Interviewer: How does an antibody grip a patch of helix, strand and loop where acidic side chains sit among greasy ones? Our target is a Spiroplasma sugar-phosphate isomerase of the RpiB/LacA/LacB family.

Target sequence: MNKKVIAIANDHSASEFRKPIIEYLEQAGYEVLDLGTKDSKPVDYPDFGVKIAKAIVAQKAELGIAICGTGIGISIAANRFHGVRCALVYEEETTRLARQHNNANVIALGARIISSYKAVELVKIFLDTPISSETRHQNRIKKLD

Starting antibody Fv: VH: QVQLVQSGAEVKKPGSSVKVSCKASGGTRKVLSYSWVRQAPGQGLEWMGWISRSIDKTNYAQKFQGRVIITADESSNTAYMELNSLKSEDTAVYYCAKLWMKYTEEDLPVLSMFIEIWGQGTMVTVSS VL: DIVLTQTPLSLPVSLGDQASISCRSSQSLLNSDGDNYLHWYLQKPGQSPKLLIYKASNRYSGVPDRFSGSGSGTDFTLKISRVEAEDLGVYFCSQTLNSSGITFGAGTKLELK

Here is the predicted structure of the unmutated complex.
């Protein structure tokens, strides 16, 4: 069981966008489960949302990063799976709260919406933010499942 | 920052075995993957094998297949390399190293790796 | 086996010089993911190797920007823009494209004239 492994999944729109994220994960010492496409040939983003969701449910990775053009479609696809809490994020505060209060186990990023530099900042926040231990947050998280 | 601390120097007779330990400390995460590399006096680097707890695989260089056993204990954050049937040619500094990995879910084949952080080395001398 | 050939084997320099070290591979190190799995290490006298550059051109954390790596396929270069005394030692290239047969170059000794 590889609890320290970070999954990344993306469609073709993020084949360049993902590179600084992978570099951050390398420099920070995270092992990576790579579920994304590496070239720009068109592929179906719902397939990658399904892949990352299954990896989270099967506990092959503890946390995940899902990327498509806007992040919206891959987030919708991943959230079809019980136990997956995928947060579509664009900003530092919502990223921190998604992890801290909502126990998001996947974040979704929009490669056409934010810069790859911003994406790395959001990934760092997501991975570094501890889950709140407060009972009211824990009870609400159970309802999301 | 992760540090790898290896067991002390050893002097061995031909035909015996040696087991070198490598404890990872100083990081917030357990080390999942280790590689072992040796360096004979005045010579270059020779890869021996790696173990990954991420994919539950161990892989040995062909030269050492059948003589080397590499293990890792996640609970103690420690890796071990045992080399059997020692010869004078096995006199070397033995390094453990943290191995970074990227892999895919399909049979979990390794897509890429690199040796990231090295231990201080353990001198093993084999003499009659 | 993937053979890595380093040139030169010995590189005498003066402090402040630019230095360039070559590593040639017997086969392409370019993976299907678009990365070259060639890495550079420095081993100072009496020390263990330290990672400088991974995947041909990425400086590892804490490595000064005077170090740069370039190349693709079979030909790779490590450059030091201004050699300092702390840069002296043996430089090794290494490939990890073959995860069952990791190999190293013979080394290049960077030393004072």
């Amino acid at each position: 069981m590889n609890k320290k492994v970070i999954a990344i999944a993306n469609d073709h729109s993020a084949s360049e966008f993902r590179k600084p994220i992978i570099e951050y994960l390398e420099q920070a010492g995270y092992e990576v489960l790579d579920l994304g496409t590496k070239d720009s040939k068109p592929v179906d983003y719902p397939d990658f949302g399904v892949k990352i969701a299954k990896a989270i449910v099967a506990q092959k990775a503890e946390l995940g990063i899902a990327i498509c053009g806007t992040g919206i479609g891959i987030s919708i696809a991943a959230n079809r799976f019980h136990g997956v809490r995928c947060a579509l994020v664009y900003e530092e505060e919502t990223t921190r709260l998604a992890r801290q209060h909502n126990n998001a186990n996947v974040i979704a990023l929009g490669a056409r919406i934010i810069s790859s530099y911003k994406a790395v900042e959001l990934v760092k926040i997501f991975l570094d933010t501890p889950i709140s231990s407060e009972t009211r947050h824990q009870n609400r998280i159970k309802k999301l499942d | 920052q992760v540090q790898l601390v290896q067991s002390g120097a050893e002097v061995k007779k031909p035909g015996s075995s040696v087991k070198v330990s490598c404890k990872a400390s100083g990081g917030t995460r357990k080390v999942l993957s280790y590689s072992w590399v040796r360096q004979a006096p005045g010579q270059g680097l020779e890869w021996m094998g790696w173990i990954s707890r991420s994919i539950d695989k161990t892989n040995y260089a062909q030269k050492f297949q059948g003589r080397v056993i590499i293990t890792a204990d996640e609970s103690s954050n420690t890796a071990y390399m045992e080399l059997n049937s020692l010869k004078s040619e096995d006199t070397a500094v033995y390094y453990c190293a943290k191995l970074w990995m990227k892999y895919t879910e399909e049979d979990l084949p390794v897509l890429s790796m690199f040796i990231e952080i090295w231990g201080q080395g353990t001198m093993v001398t084999v003499s009659s | 086996d993937i053979v890595l050939t380093q040139t030169p084997l010995s590189l005498p320099v003066s402090l402040g010089d630019q230095a360039s070290i070559s590593c040639r591979s017997s086969q392409s190190l370019l993976n299907s993911d678009g990365d070259n799995y060639l890495h550079w290490y420095l081993q100072k006298p009496g020390q263990s190797p330290k990672l400088l550059i991974y995947k041909a051109s990425n400086r590892y954390s804490g490595v000064p920007d005077r170090f740069s790596g370039s190349g693709s396929g079979t030909d790779f270069t490590l450059k030091i823009s201004r050699v300092e005394a702390e840069d002296l030692g043996v430089y090794f290239c290494s490939q990890t494209l073959n995860s069952s047969g990791i190999t190293f170059g013979a080394g290049t000794k960077l030393e004072l004239k």

Designer: The structures here are models, so every effect on binding is a prediction rather than a measurement. Numbering is sequential along each chain, with H: for heavy, L: for light and no prefix for the target.

Initially, the backbone of H:Met101 and H:Tyr103 in CDR-H3 hydrogen-bonds to the target strand at Val32 and Asp34. H:Ser33 and H:Ser54 hydrogen-bond to Glu31, and L:Lys55 forms a salt bridge with Glu26.

Interviewer: Would you expect H:K102R to loosen the hold?

Designer: No, the predicted hold is about the same. Like lysine, this CDR-H3 arginine touches Val32 and pairs with Asp34. It also reaches Ile22 but approaches positive Arg18, which may offset the gain. We keep the starting design.

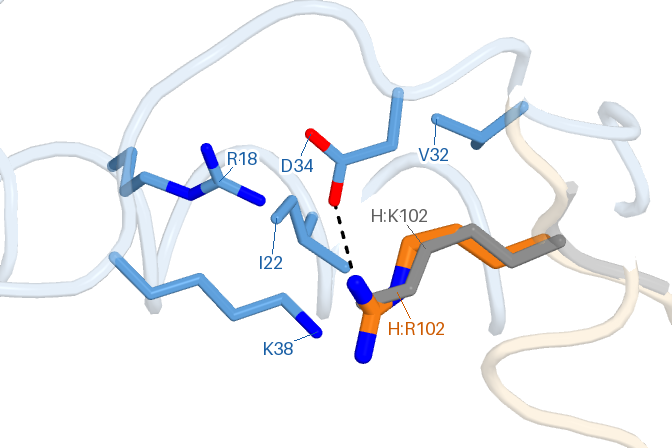
H:K102R near Arg18, Ile22, Val32 and Asp34, with the old side chain gray, the new one orange and target residues blue. Each close-up shows one of several predicted models, with close polar atoms joined by dashes; some don't hold up in repeat predictions, and the text doesn't count them.

Interviewer: Should H:Y103F+L:Y54W be avoided?

Designer: Yes, predicted binding drops. Framework residue L:Tyr54 lies against Glu26 and hydrogen-bonds to Gln27, and tryptophan lacks its hydroxyl. Phenylalanine could retain H:Tyr103's backbone bonds, but the variant has no reliable placement, leaving the cause open.

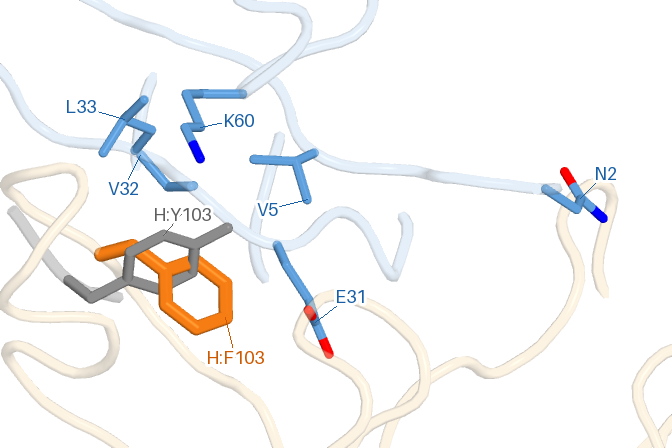
H:Y103F near Glu31, Val32 and Leu33.

Interviewer: Is H:I55V+H:E105I likely to gain or lose affinity?

Designer: Likely to lose it. H:Ile55 in CDR-H2 has no steady contact, while H:Glu105 in CDR-H3 rests against Leu35. Isoleucine might seem a good partner for leucine, but the modeled complex is too uncertain to show what it does.

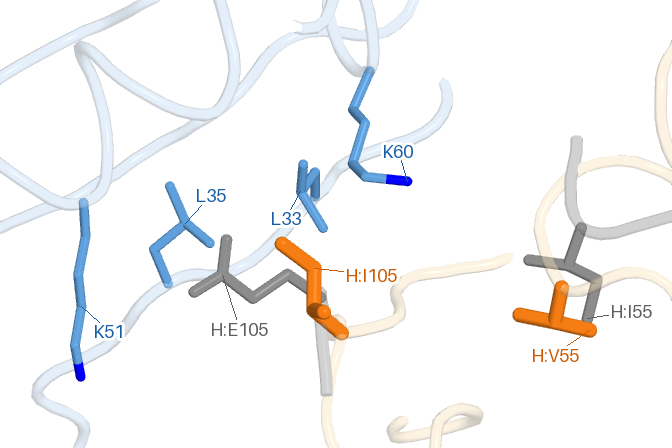
H:I55V+H:E105I with Leu33, Leu35, Lys51 and Lys60.

Interviewer: Would H:S54L+L:Y54F weaken the grip?

Designer: Yes, it is predicted to weaken. Both mutations remove a hydrogen-bonding hydroxyl, one facing Glu31 from CDR-H2 and the other facing Gln27. That is a plausible cost, though the new contacts are unresolved.

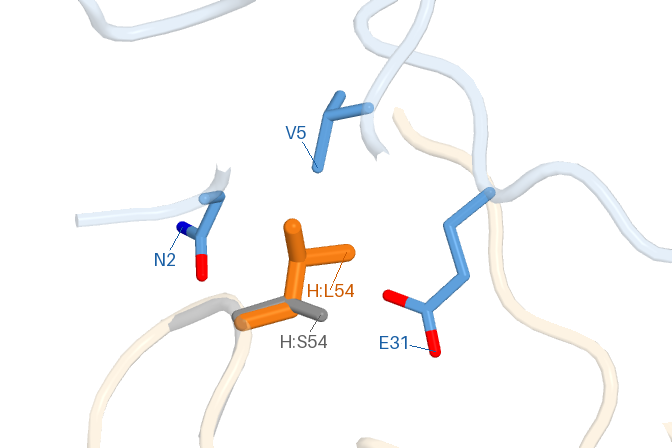
H:S54L overlaid on the earlier pose, near Asn2, Val5 and Glu31.

Interviewer: Should we steer clear of H:I55R+H:M101Y?

Designer: Yes, computed binding falls. The pair adds a charge outside the contact area and a bulky ring where H:Met101 meets Val32 backbone to backbone. The ring might disturb that pairing, but no dependable pose emerges to show it.

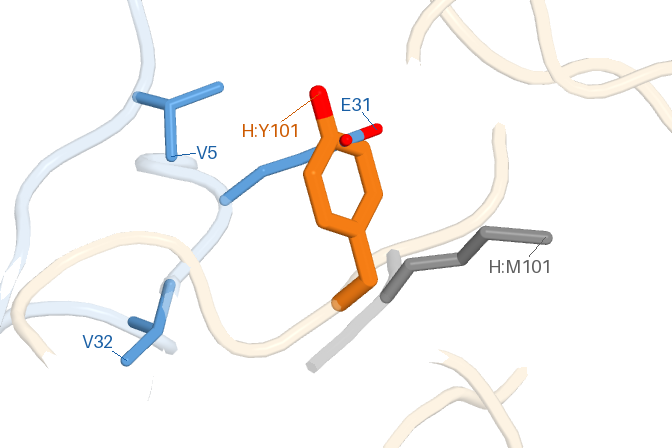
H:M101Y overlaid on the earlier pose, near Val5, Glu31 and Val32.

Interviewer: How would you assess H:L32D?

Designer: It probably loses affinity. H:Leu32 in CDR-H1 nestles against Lys4 and Glu31. The variant's placement is uncertain, but aspartate offers less nonpolar surface and could repel Glu31.

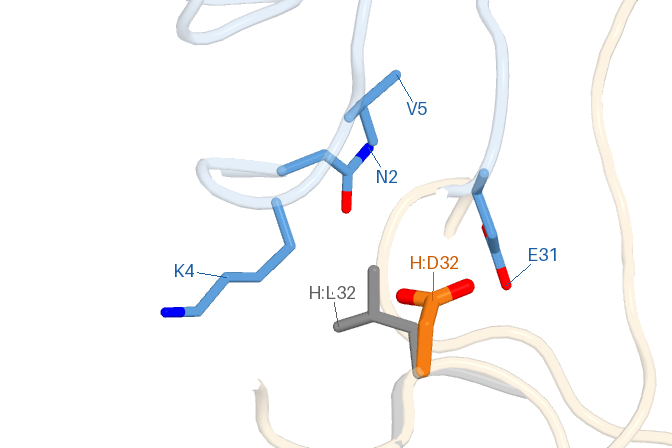
H:L32D overlaid on the earlier pose, near Lys4 and Glu31.

Interviewer: Would you expect H:S54I to loosen the hold?

Designer: Yes, the prediction is a looser hold, with no settled pose. Isoleucine, like leucine earlier, cannot hydrogen-bond to Glu31 through its side chain. This mutation comes alone, so it more directly suggests that a small, polar residue suits the position.

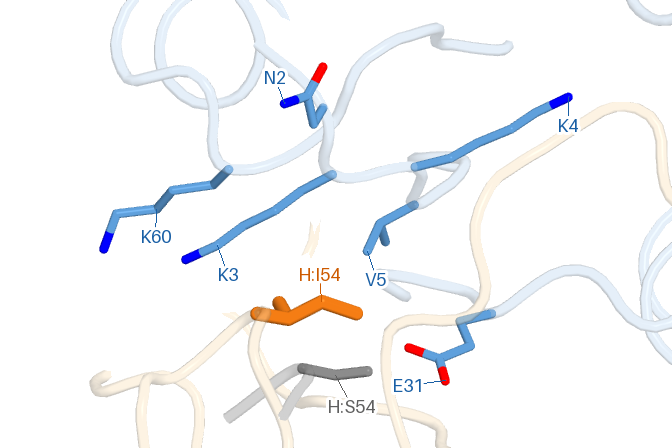
H:S54I near Asn2, Lys4 and Glu31.

Interviewer: Is H:S33N+H:Y103R one to avoid?

Designer: Yes, expected binding declines. Asparagine in CDR-H1 may be too long to reproduce serine's bond to Glu31, and arginine puts a charge beside the partly greasy strand. Without a trustworthy complex, both explanations are guesses.

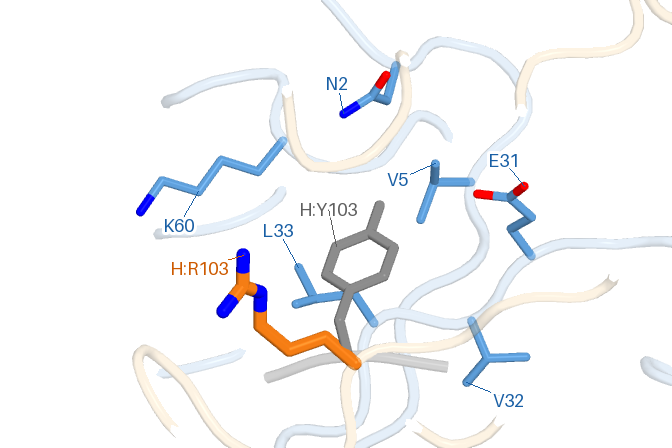
H:Y103R overlaid on the earlier pose, near Val5, Val32 and Leu33.

Interviewer: Does H:R29F+H:K102R gain or lose affinity?

Designer: It likely gains. In CDR-H1, H:Arg29 touches Tyr30 and bonds to the Ala28 backbone, whereas phenylalanine lies along Asn2, Lys3 and Lys4. H:Lys30 gains a backbone bond to Asn2, and H:Thr104 bonds to the Asp34 backbone. H:Arg102 repeats its earlier contacts. Since it was neutral alone, phenylalanine probably tips the balance, though the two may cooperate. This becomes the working design.

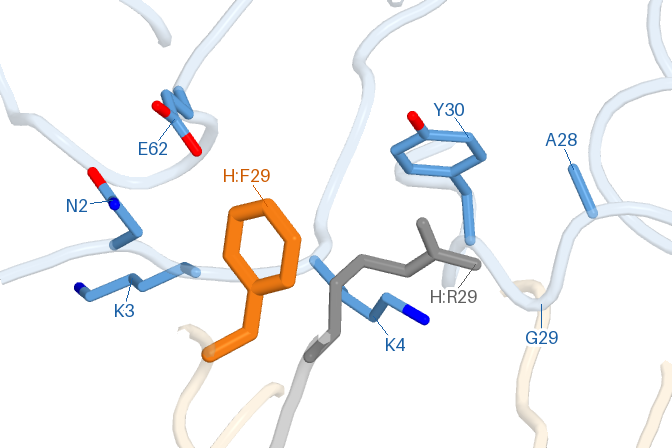
H:R29F near Asn2, Lys3, Lys4, Ala28 and Tyr30.

Interviewer: Would H:R102H+H:Y103F slacken the grip?

Designer: Yes, the predicted loss is large, and the binding geometry becomes unclear. Histidine is shorter and mostly uncharged, a poor substitute in the salt bridge to Asp34. Phenylalanine also removes the hydroxyl from the ring beside Val32 and Leu33, so either could contribute.

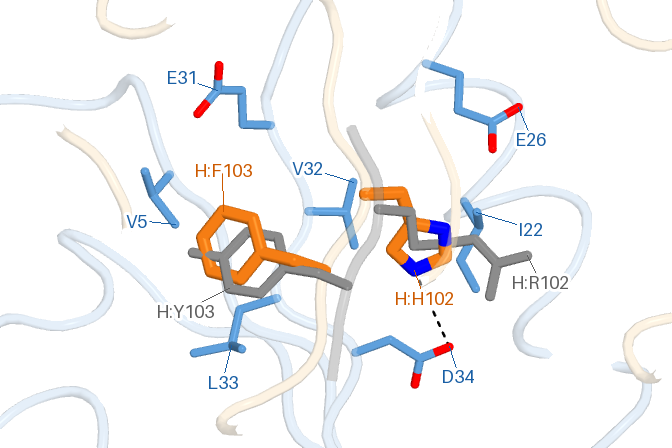
H:R102H+H:Y103F near Ile22, Val32, Leu33 and Asp34.

Interviewer: Should H:T28D+H:W100T be avoided?

Designer: No, predicted binding rises sharply. Position H:28 in CDR-H1 merely trades grazing Asn2 for grazing Met1. In CDR-H3, H:Trp100 spans Glu26, Gly29 and Tyr30, bonding to the Tyr30 backbone, while threonine touches only Glu26.

However, Glu26 gains a salt bridge from H:Arg102, a hydrogen bond from H:Ser112 and contact with H:Phe114. Removing the large ring may let the loop close around it, outweighing the loss of the H:Phe29 contact with Lys3 and the H:Thr104 bond. Neither mutation appears alone, so they share the credit and both carry forward.

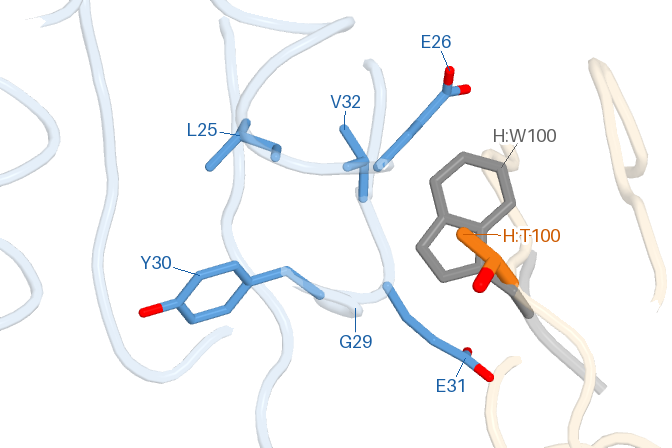
H:W100T near Glu26, Gly29 and Tyr30.

Interviewer: Which way does affinity go with L:N58K?

Designer: Probably up. This CDR-L2 position only brushes Glu23, before and after, and the H:Thr104 bond returns elsewhere. Lysine may be attracted to the acidic helix from a distance, but direct contacts do not really explain the gain. It joins the working design.

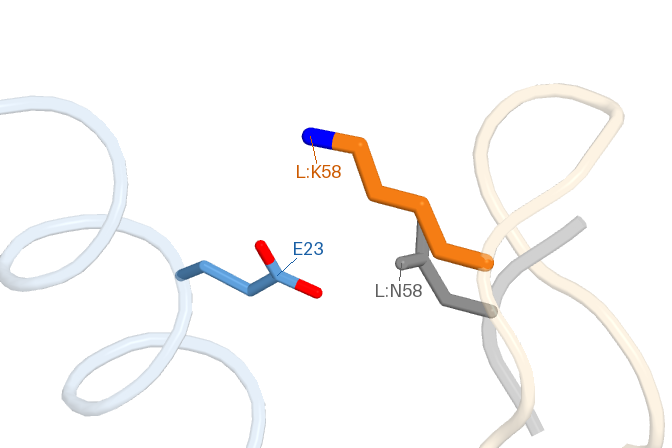
L:N58K near Glu23.

Interviewer: Would you expect H:Y103M+H:L111V to loosen the hold?

Designer: Yes, substantially, in the prediction. Methionine keeps the backbone bonds but trades tyrosine's contact with Val5 for Glu31. The shorter valine in CDR-H3 leaves Asp34 and only skims Lys38. H:Ser33 loses its backbone bond to Glu31, and H:Glu105 its salt bridge to Lys60. New light-chain bonds to Gln27 apparently cannot compensate.

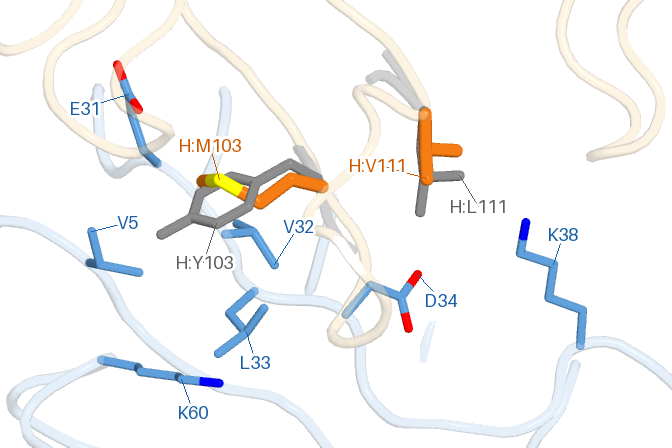
H:Y103M+H:L111V near Val5, Val32, Leu33, Asp34 and Lys38.

Interviewer: Should we avoid H:R102M+L:Y54H?

Designer: Yes, modeled binding drops steeply. Methionine still touches Ile22, Val32 and Asp34, but cannot form arginine's salt bridges to Glu26 and Asp34. Histidine makes only glancing contact where L:Tyr54 lies against Gln27, and H:Ser112 releases Glu26. Losing the charge probably matters, though this round cannot separate the mutations.

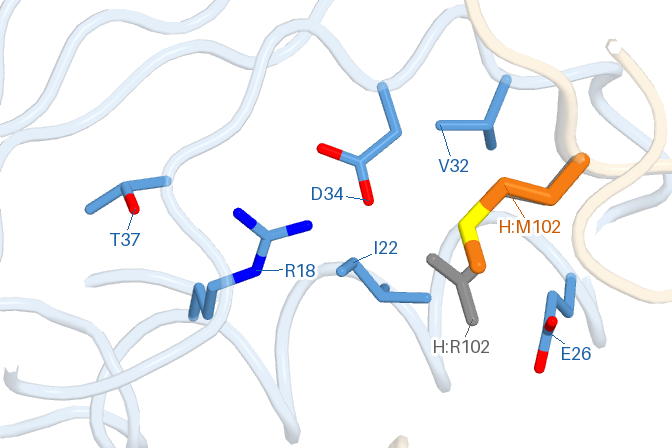
H:R102M near Arg18, Ile22, Glu26, Val32 and Asp34.

Interviewer: Is H:K30S likely to gain or lose affinity?

Designer: Likely neither. This CDR-H1 lysine now only grazes Asn2 and Lys4, so little is at stake when serine falls out of contact. H:Leu32 gains contact with Glu31 while the H:Thr104 bond disappears. We keep lysine.

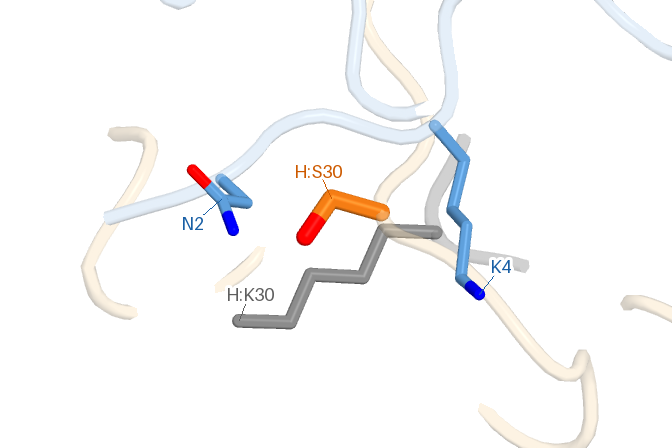
H:K30S near Asn2 and Lys4.

Interviewer: Would H:V110I loosen the hold?

Designer: No, the expected hold is essentially unchanged. Neither side chain at this CDR-H3 position steadily meets the target. The H:Thr104 bond again vanishes without evident cost, suggesting it contributes little. Valine stays.

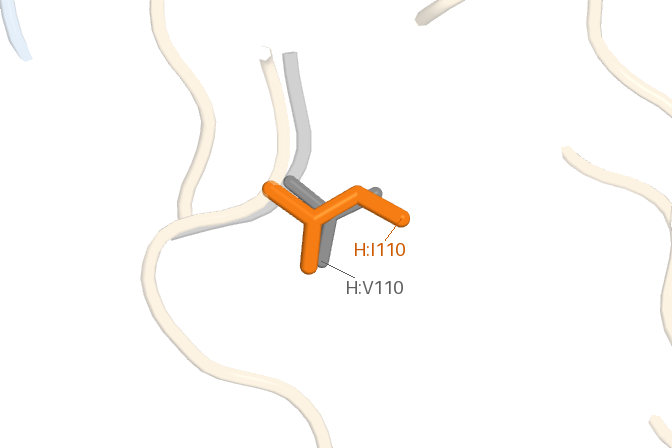
H:V110I, with no target residue close enough to draw.

Interviewer: Which design comes out best overall?

Designer: The one carrying H:T28D+H:R29F+H:W100T+H:K102R+L:N58K. Its modeled interface is confident, and its predicted binding is far better than at the start.

Final sequence: VH: QVQLVQSGAEVKKPGSSVKVSCKASGGDFKVLSYSWVRQAPGQGLEWMGWISRSIDKTNYAQKFQGRVIITADESSNTAYMELNSLKSEDTAVYYCAKLTMRYTEEDLPVLSMFIEIWGQGTMVTVSS VL: DIVLTQTPLSLPVSLGDQASISCRSSQSLLNSDGDNYLHWYLQKPGQSPKLLIYKASKRYSGVPDRFSGSGSGTDFTLKISRVEAEDLGVYFCSQTLNSSGITFGAGTKLELK

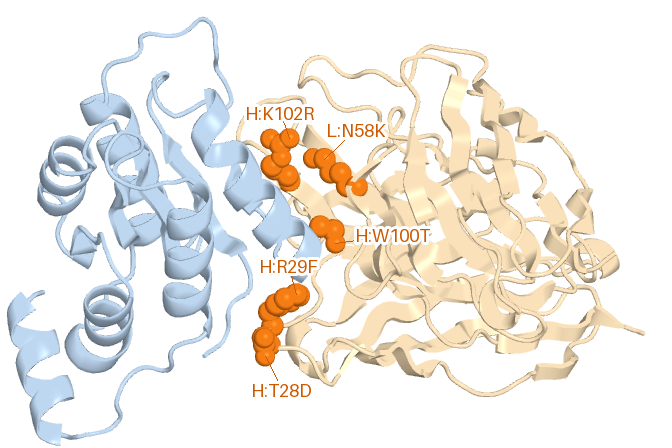
The final complex, with the target pale blue, the binder pale orange and side chains that differ from the start as orange spheres.

Interviewer: So what does this target want from a binder?

Designer: The predictions favor a CDR-H3 backbone paired with Val32 and Asp34 through H:Met101 and H:Tyr103, with the tyrosine ring covering Val5, Val32 and Leu33. They favor a long, positive side chain at H:102 bridging Glu26 and Asp34, alongside a small residue at H:100. H:Ser112, H:Phe114 and L:Lys55 also surround Glu26, while the small hydroxyl side chains of H:Ser33 and H:Ser54 serve Glu31. At the edges, they favor H:Glu105 opposite Lys60, L:Lys58 near Glu23 and, in combination, H:Asp28 and H:Phe29.

They disfavor aspartate at H:32 and bulky, greasy residues at H:54. Removing the charge at H:102, shortening H:Leu111, or replacing H:Tyr103 or L:Tyr54 also looks risky, although that evidence comes only from paired mutations.